The binder covers a largely hydrophobic surface on the target, a bacterial protein with a type IV restriction endonuclease Mrr domain. This surface runs from a set of strands across to neighbouring helices rich in phenylalanine, and the 79-residue minibinder meets it mainly with its first two helices.

Target sequence: MGYLLEAKWQNDLTPAKDLRDFQGKIEAKAAWSRGLFVSNSGFTEEGLVSFGSGKRIICMDGLDLFEIFHRRRSFNEVMRLKLRKAAETGRPFVRVRDLYPNE

Starting binder sequence: ETLKDGVLFIARDLAGPEGNEDIFDKDALVNIFLIIIKQLAYFTSLEDAKQIAKEVLEKEYPKKADYALEKIEETLRNQ

Co-folded model of the target and the binder:
Amino acid sequence: MGYLLEAKWQNDLTPAKDLRDFQGKIEAKAAWSRGLFVSNSGFTEEGLVSFGSGKRIICMDGLDLFEIFHRRRSFNEVMRLKLRKAAETGRPFVRVRDLYPNE
Amino acid sequence: ETLKDGVLFIARDLAGPEGNEDIFDKDALVNIFLIIIKQLAYFTSLEDAKQIAKEVLEKEYPKKADYALEKIEETLRNQ
């Protein structure tokens, strides 16, 4: 499954404004119904609350990528689990570490 | 080898089932690979991380690899 991708390499937390701009790009691309926003430093609480349930953005941070490399997780499986948790919690971000609690 | 395989799996999954590198904005590709390099450097050296990124970009995003590598080097040099 493909995702519309946005990434922020810099040290600043990704604010609601950046997620709002990304949501607009997703909506303009109806054939691509979901987006992945990767922010190396993470996201503001305001951003995460504002762009939860129904917004079709999944969030990932640098520590998530570290965990994927370290534990050799399948990226597709991680995305599937993040989507499930987003539906359950109404939030676009769940840490990869928390997707595998028995490990 | 193992780190490179992890990066390859991420790159392929991001390209999606069509494998169409034209889907990505080339600046988003640069930024995601900068993040990947930063996180790989915790496991190995910066130079090894850059070499892994180069190999994966050339394999999975051949149309954009030269642009992405140039921008990655420019960004890392200007820090």

All structures and binding effects described here are computed, and none was measured in a laboratory. Each mutant changes the binder and is compared with the best design so far, initially the starting sequence.

What happens when Asp13 to Leu is combined with Asn31 to Arg? In helix 1, Asp13 touches target Phe75 and hydrogen-bonds to Asn76. In helix 2, Asn31 hydrogen-bonds to the backbone of target Ala7.

Prediction: Affinity is expected to decrease sharply, and the binder cannot be placed reliably. Losing both hydrogen bonds could explain this, but the two effects cannot be separated.

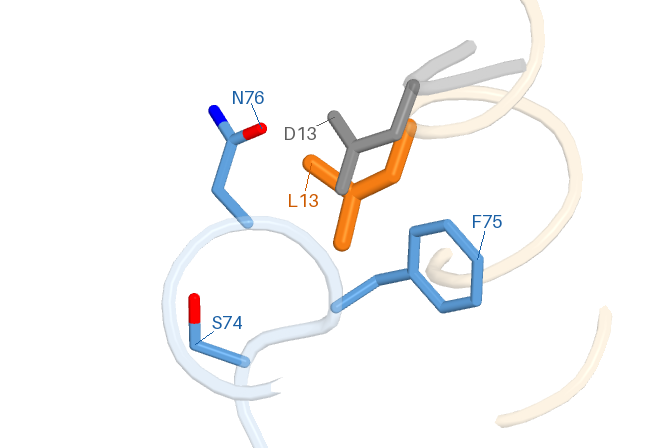
Asp13 to Leu, with the old side chain gray, the new one orange, and target Ser74, Phe75 and Asn76 blue. The close-ups each come from a single predicted structure, whose polar contacts are dashed; the description keeps to bonds found in a majority of the models.

What does Asn31 to Phe do alone? It replaces the amide that bonds to target Ala7.

Prediction: Predicted affinity decreases steeply, with no dependable binding pose. A bulky ring probably cannot stand in for a small polar group beside the target's backbone.

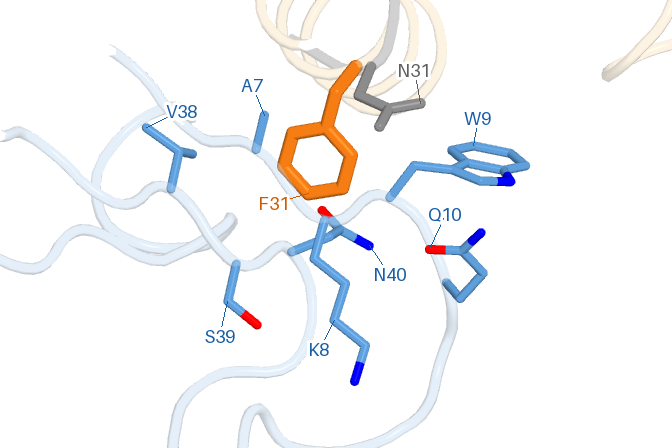
Asn31 to Phe, overlaid on the earlier pose near target Ala7, Lys8 and Trp9.

How does Gln39 to Phe fare? This helix 2 glutamine hydrogen-bonds to target Asn40 and touches Gly62 and Phe69.

Prediction: There is a large decrease in predicted affinity, and the binder's placement is uncertain. The rigid ring may not fit where the flexible glutamine does.

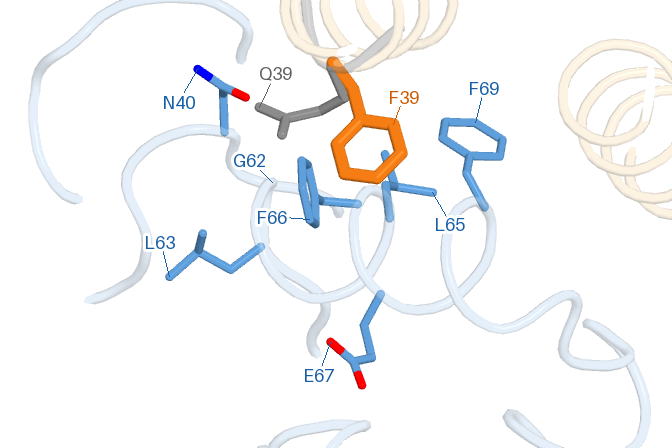
Gln39 to Phe, overlaid on the earlier pose near target Asn40, Gly62 and Phe69.

What follows from Leu14 to Ala with Asn31 to Leu? Leu14, in helix 1, rests against target Leu5 and Phe75, while Asn31 bonds to target Ala7.

Prediction: Computed affinity decreases greatly, and no convincing complex forms. Alanine may contribute, but all three mutants lacking Asn31 behave alike, suggesting that its hydrogen bond helps position the binder.

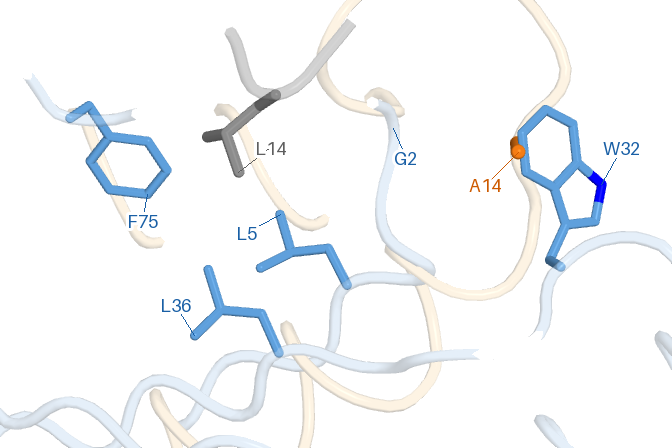
Leu14 to Ala, overlaid on the earlier pose near target Leu5, Leu36 and Phe75.

What about Leu14 to His? The leucine bridges target Leu5 and Phe75.

Prediction: Predicted affinity decreases. The binder shifts, and histidine keeps only the contact with target Leu5. A polar ring seems less suited to these oily neighbours.

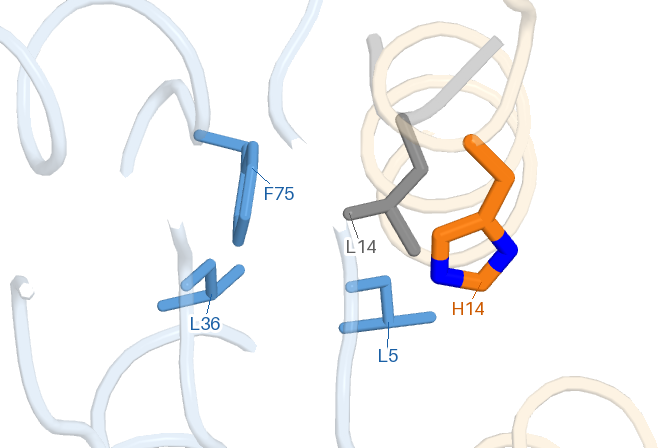
Leu14 to His beside target Leu5, Leu36 and Phe75.

What is the effect of Asp13 to Arg? The short, acidic aspartate meets target Phe75 and Asn76.

Prediction: Predicted affinity increases greatly, making this the best design so far. Arg13 retains both partners, touches target Met1 and hydrogen-bonds to its backbone, and forms a backbone-to-backbone bond with target Tyr3. Binder Phe9 gains contact with target Phe75 and Asn76, although Leu14 leaves target Phe75 and Ile35 leaves target Val38. Arginine's reach probably helps engage the start of the target chain.

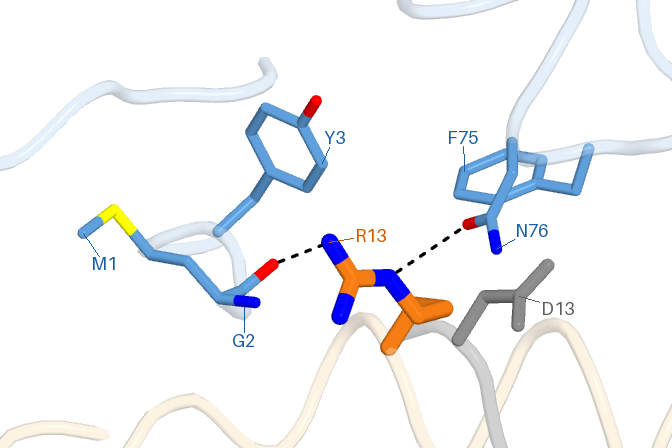
Asp13 to Arg among target Met1, Tyr3, Phe75 and Asn76.

With Arg13 carried forward, what does Ala28 to Asp do? This helix 2 alanine sits against target Leu5.

Prediction: Modelled affinity decreases sharply. Aspartate only grazes target Leu5, Glu6 and Ala7, and its negative charge is probably unwelcome beside a leucine and a glutamate.

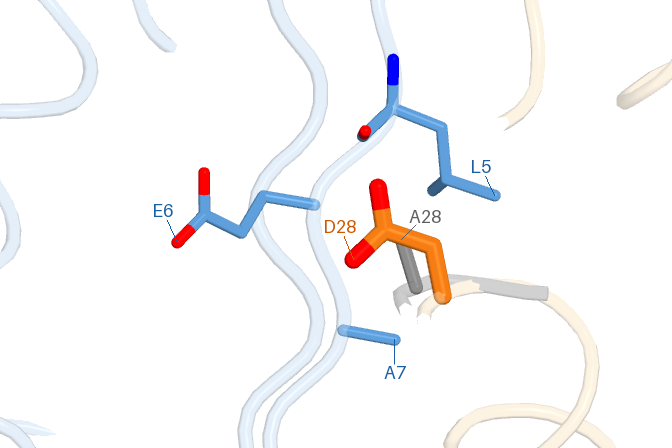
Ala28 to Asp beside target Leu5, Glu6 and Ala7.

How does Arg13 to Gln compare? Arginine links target Met1 and Tyr3 with Phe75 and Asn76.

Prediction: A large decrease in predicted affinity follows. Glutamine touches only target Phe75, which binder Phe9 and Ile10 no longer reach. The shorter side chain apparently cannot span both regions.

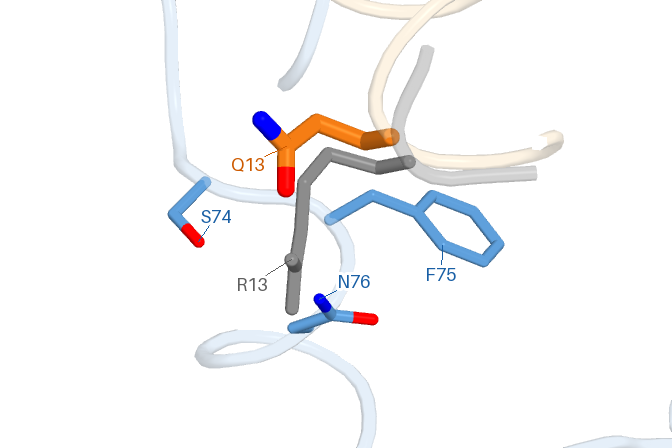
Arg13 to Gln, with the old binder overlaid on the new pose, near target Ser74, Phe75 and Asn76.

What comes of Ala28 to Val? Alanine offers just a methyl group to target Leu5.

Prediction: Predicted affinity decreases strongly. Valine contacts target Leu5 and Glu6, but the binder moves and Arg13 loses its backbone bond to target Tyr3. Together with the aspartate result, this suggests little room at position 28.

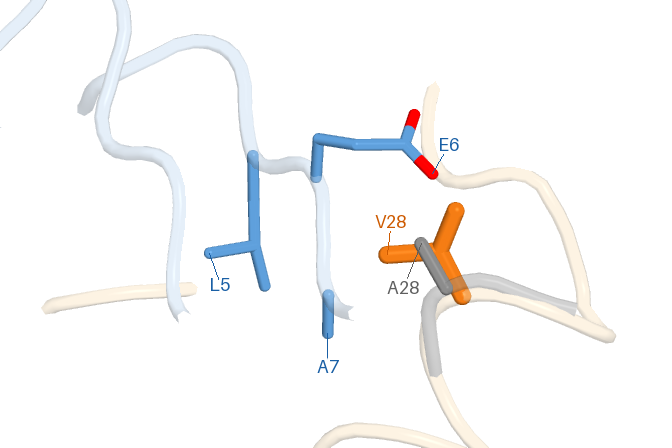
Ala28 to Val beside target Leu5, Glu6 and Ala7.

And Leu14 to Val? In the best design so far, this leucine touches only target Leu5.

Prediction: Computed affinity decreases. Valine keeps that contact and binder Thr2 gains one with target Arg72, so the contacts do not explain the loss.

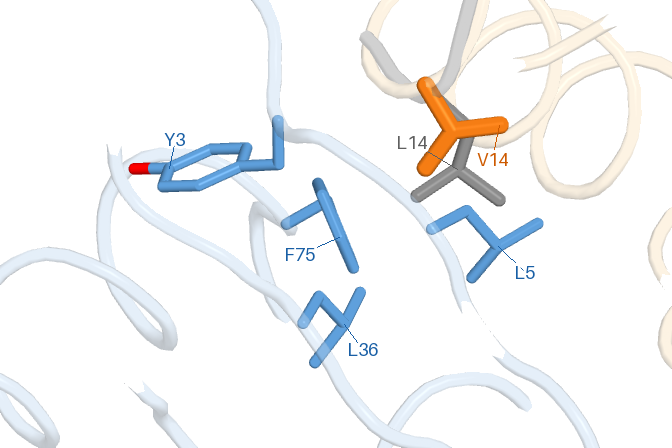
Leu14 to Val near target Tyr3, Leu5, Leu36 and Phe75.

What happens with Gln39 to Val plus Phe43 to Gln? Both helix 2 residues lie on target Phe66 and Phe69. Gln39 also meets target Gly62 and Leu65, and Phe43 meets target His70.

Prediction: The pair greatly decreases predicted affinity. Gln43 keeps its neighbours and bonds to the backbone of target Phe66, but Val39 loses target Gly62, and binder Ile36 and Tyr42 part from target Phe69 and Phe66, respectively. Poorer hydrophobic coverage may be responsible, through either change or both.

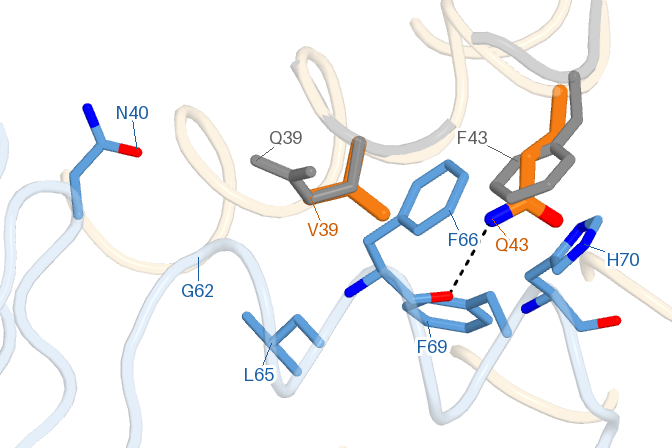
Gln39 to Val and Phe43 to Gln against target Gly62, Leu65, Phe66, Phe69 and His70.

How does Gly6 to Leu fare? This helix 1 glycine hardly reaches target Phe69.

Prediction: Predicted affinity is essentially unchanged, and glycine stays. Leucine contacts target Phe69 and Arg72, but added contact here brings no evident benefit.

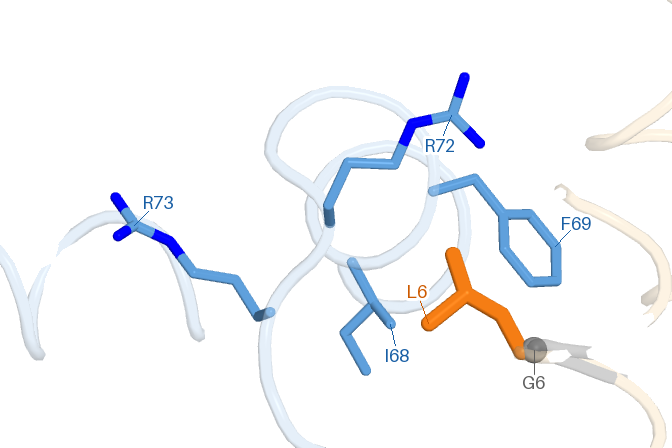
Gly6 to Leu near target Phe69 and Arg72.

What do Phe9 to Glu and Arg13 to Phe do together? Both helix 1 residues contact target Phe75 and Asn76, and arginine also reaches target Met1 and Tyr3.

Prediction: Predicted affinity increases, and both changes enter the best design so far. Glu9 hydrogen-bonds to target Ser74 and Asn76 and to the backbone of Phe75 and Asn76. Phe13 nestles against target Tyr3, Phe75 and Met79. The carboxylate plausibly caps the start of a target helix while the ring fills a hydrophobic patch, though neither change is tested alone.

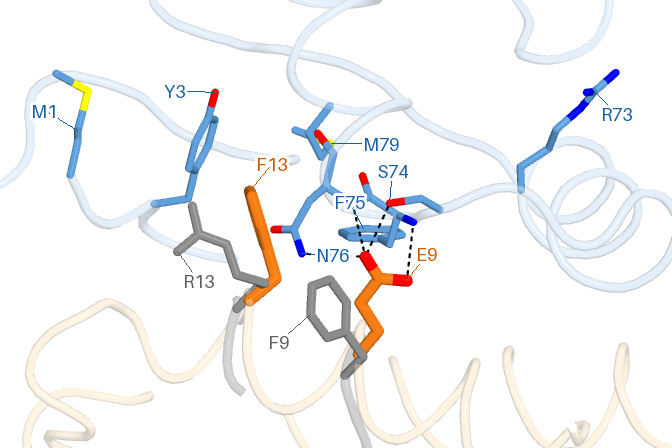
Phe9 to Glu and Arg13 to Phe among target Tyr3, Ser74, Phe75, Asn76 and Met79.

What about Ile23 to Ser? This loop isoleucine touches target Trp32.

Prediction: Modelled affinity holds about level, so isoleucine remains. Ser23 makes a backbone-to-backbone hydrogen bond with target Leu5, perhaps offsetting the lost hydrophobic contact.

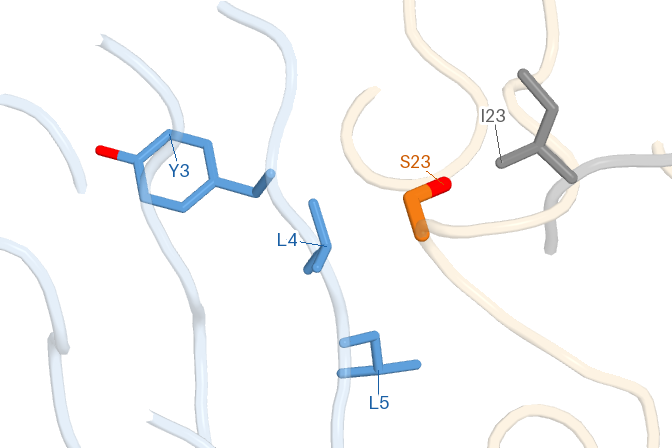
Ile23 to Ser, with the old binder overlaid on the new pose, near target Tyr3, Leu4 and Leu5.

What does Phe24 to Val do? In the same loop, this ring leans on target Leu5.

Prediction: An increase in predicted affinity makes this the best design so far. Valine only brushes target Leu5, so the contacts leave the gain unexplained.

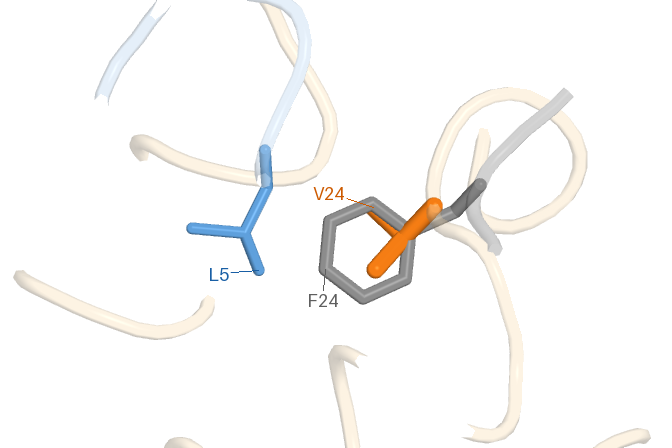
Phe24 to Val beside target Leu5.

With Val24 retained, how does Leu34 to Tyr compare? This helix 2 leucine lies against target Trp9.

Prediction: Expected affinity scarcely moves, and leucine is kept. Tyrosine still meets target Trp9, and binder Gln39 regains its bond to target Asn40. Losses elsewhere, including binder Ile35 against target Leu65, may cancel any benefit.

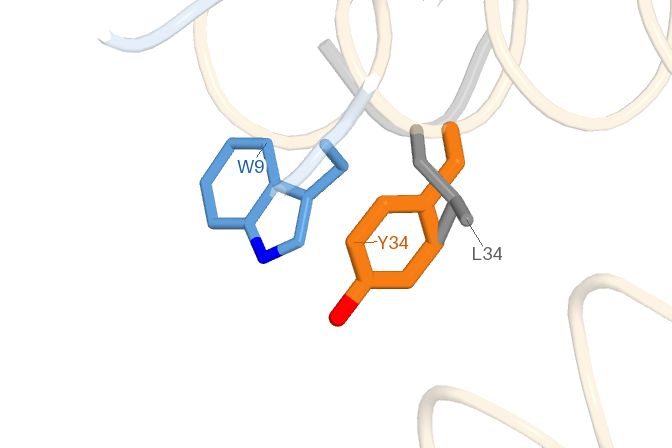
Leu34 to Tyr beside target Trp9.

What follows from Gly6 to Trp with Phe13 to Leu? Glycine skims target Phe69, while phenylalanine contacts target Tyr3, Phe75 and Met79.

Prediction: Predicted affinity decreases steeply. Trp6 reaches target Phe69 and Arg72, binder Leu3 loses target Phe69, and Leu13 trades target Met79 for Asn76. Crowding by tryptophan, poorer filling by leucine, or both could be the cause.

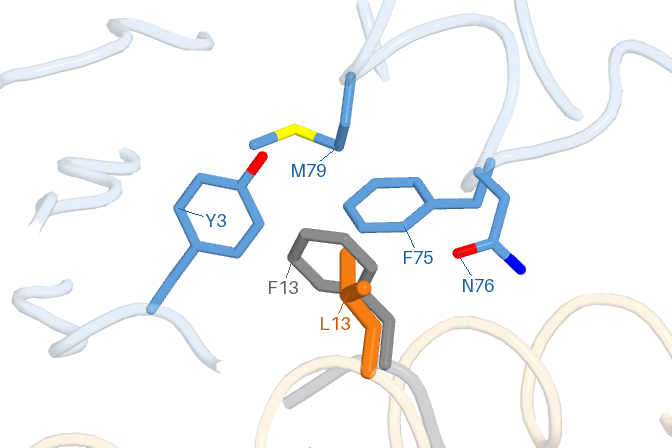
Phe13 to Leu among target Tyr3, Phe75, Asn76 and Met79.

What is the effect of Phe43 to Ile? The ring covers target Phe66, Phe69 and His70.

Prediction: Computed affinity stays much the same, and the change is not kept. Isoleucine touches the same residues, although binder Gln39 loses target Phe69. Hydrophobic character may matter more here than aromaticity.

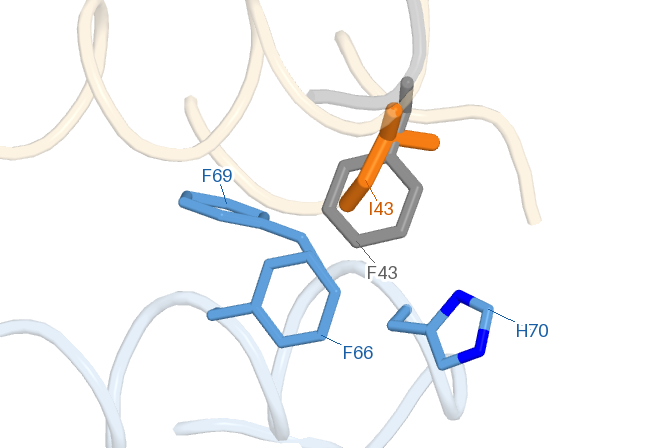
Phe43 to Ile against target Phe66, Phe69 and His70.

The best design overall carries Phe9 to Glu, Asp13 to Phe and Phe24 to Val. Its predicted affinity is far above that of the start, and its interface is modelled with confidence.

Final binder sequence: ETLKDGVLEIARFLAGPEGNEDIVDKDALVNIFLIIIKQLAYFTSLEDAKQIAKEVLEKEYPKKADYALEKIEETLRNQ

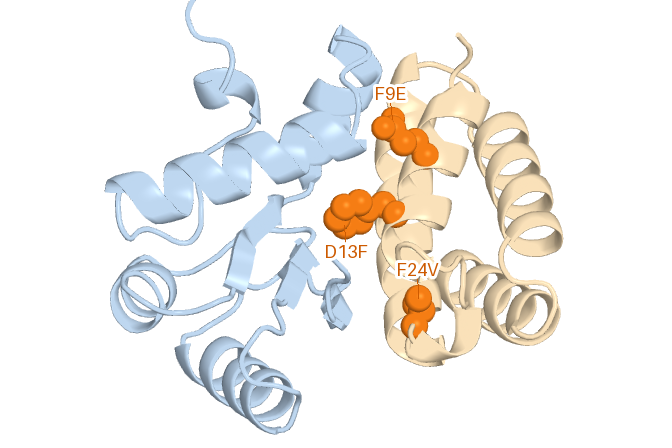
The final complex, with the target pale blue, the binder pale orange, and side chains that differ from the start as orange spheres.

On helix 1, the predictions favor Glu9, bonding around target Ser74 to Asn76, paired with Phe13 against target Tyr3, Phe75 and Met79. Alongside Phe9, arginine serves position 13 far better than aspartate or glutamine. Near target Leu5, they favor leucine at binder position 14, valine over phenylalanine at 24, and a small alanine at 28.

Further along helix 2, they favor Asn31 for the backbone of target Ala7, leucine or tyrosine at 34 for target Trp9, and Gln39 with a hydrophobic residue at 43 over target Phe66 and Phe69. They argue against replacing Asn31, adding bulk or negative charge at 28, making 14 shorter or polar, and placing phenylalanine at 39.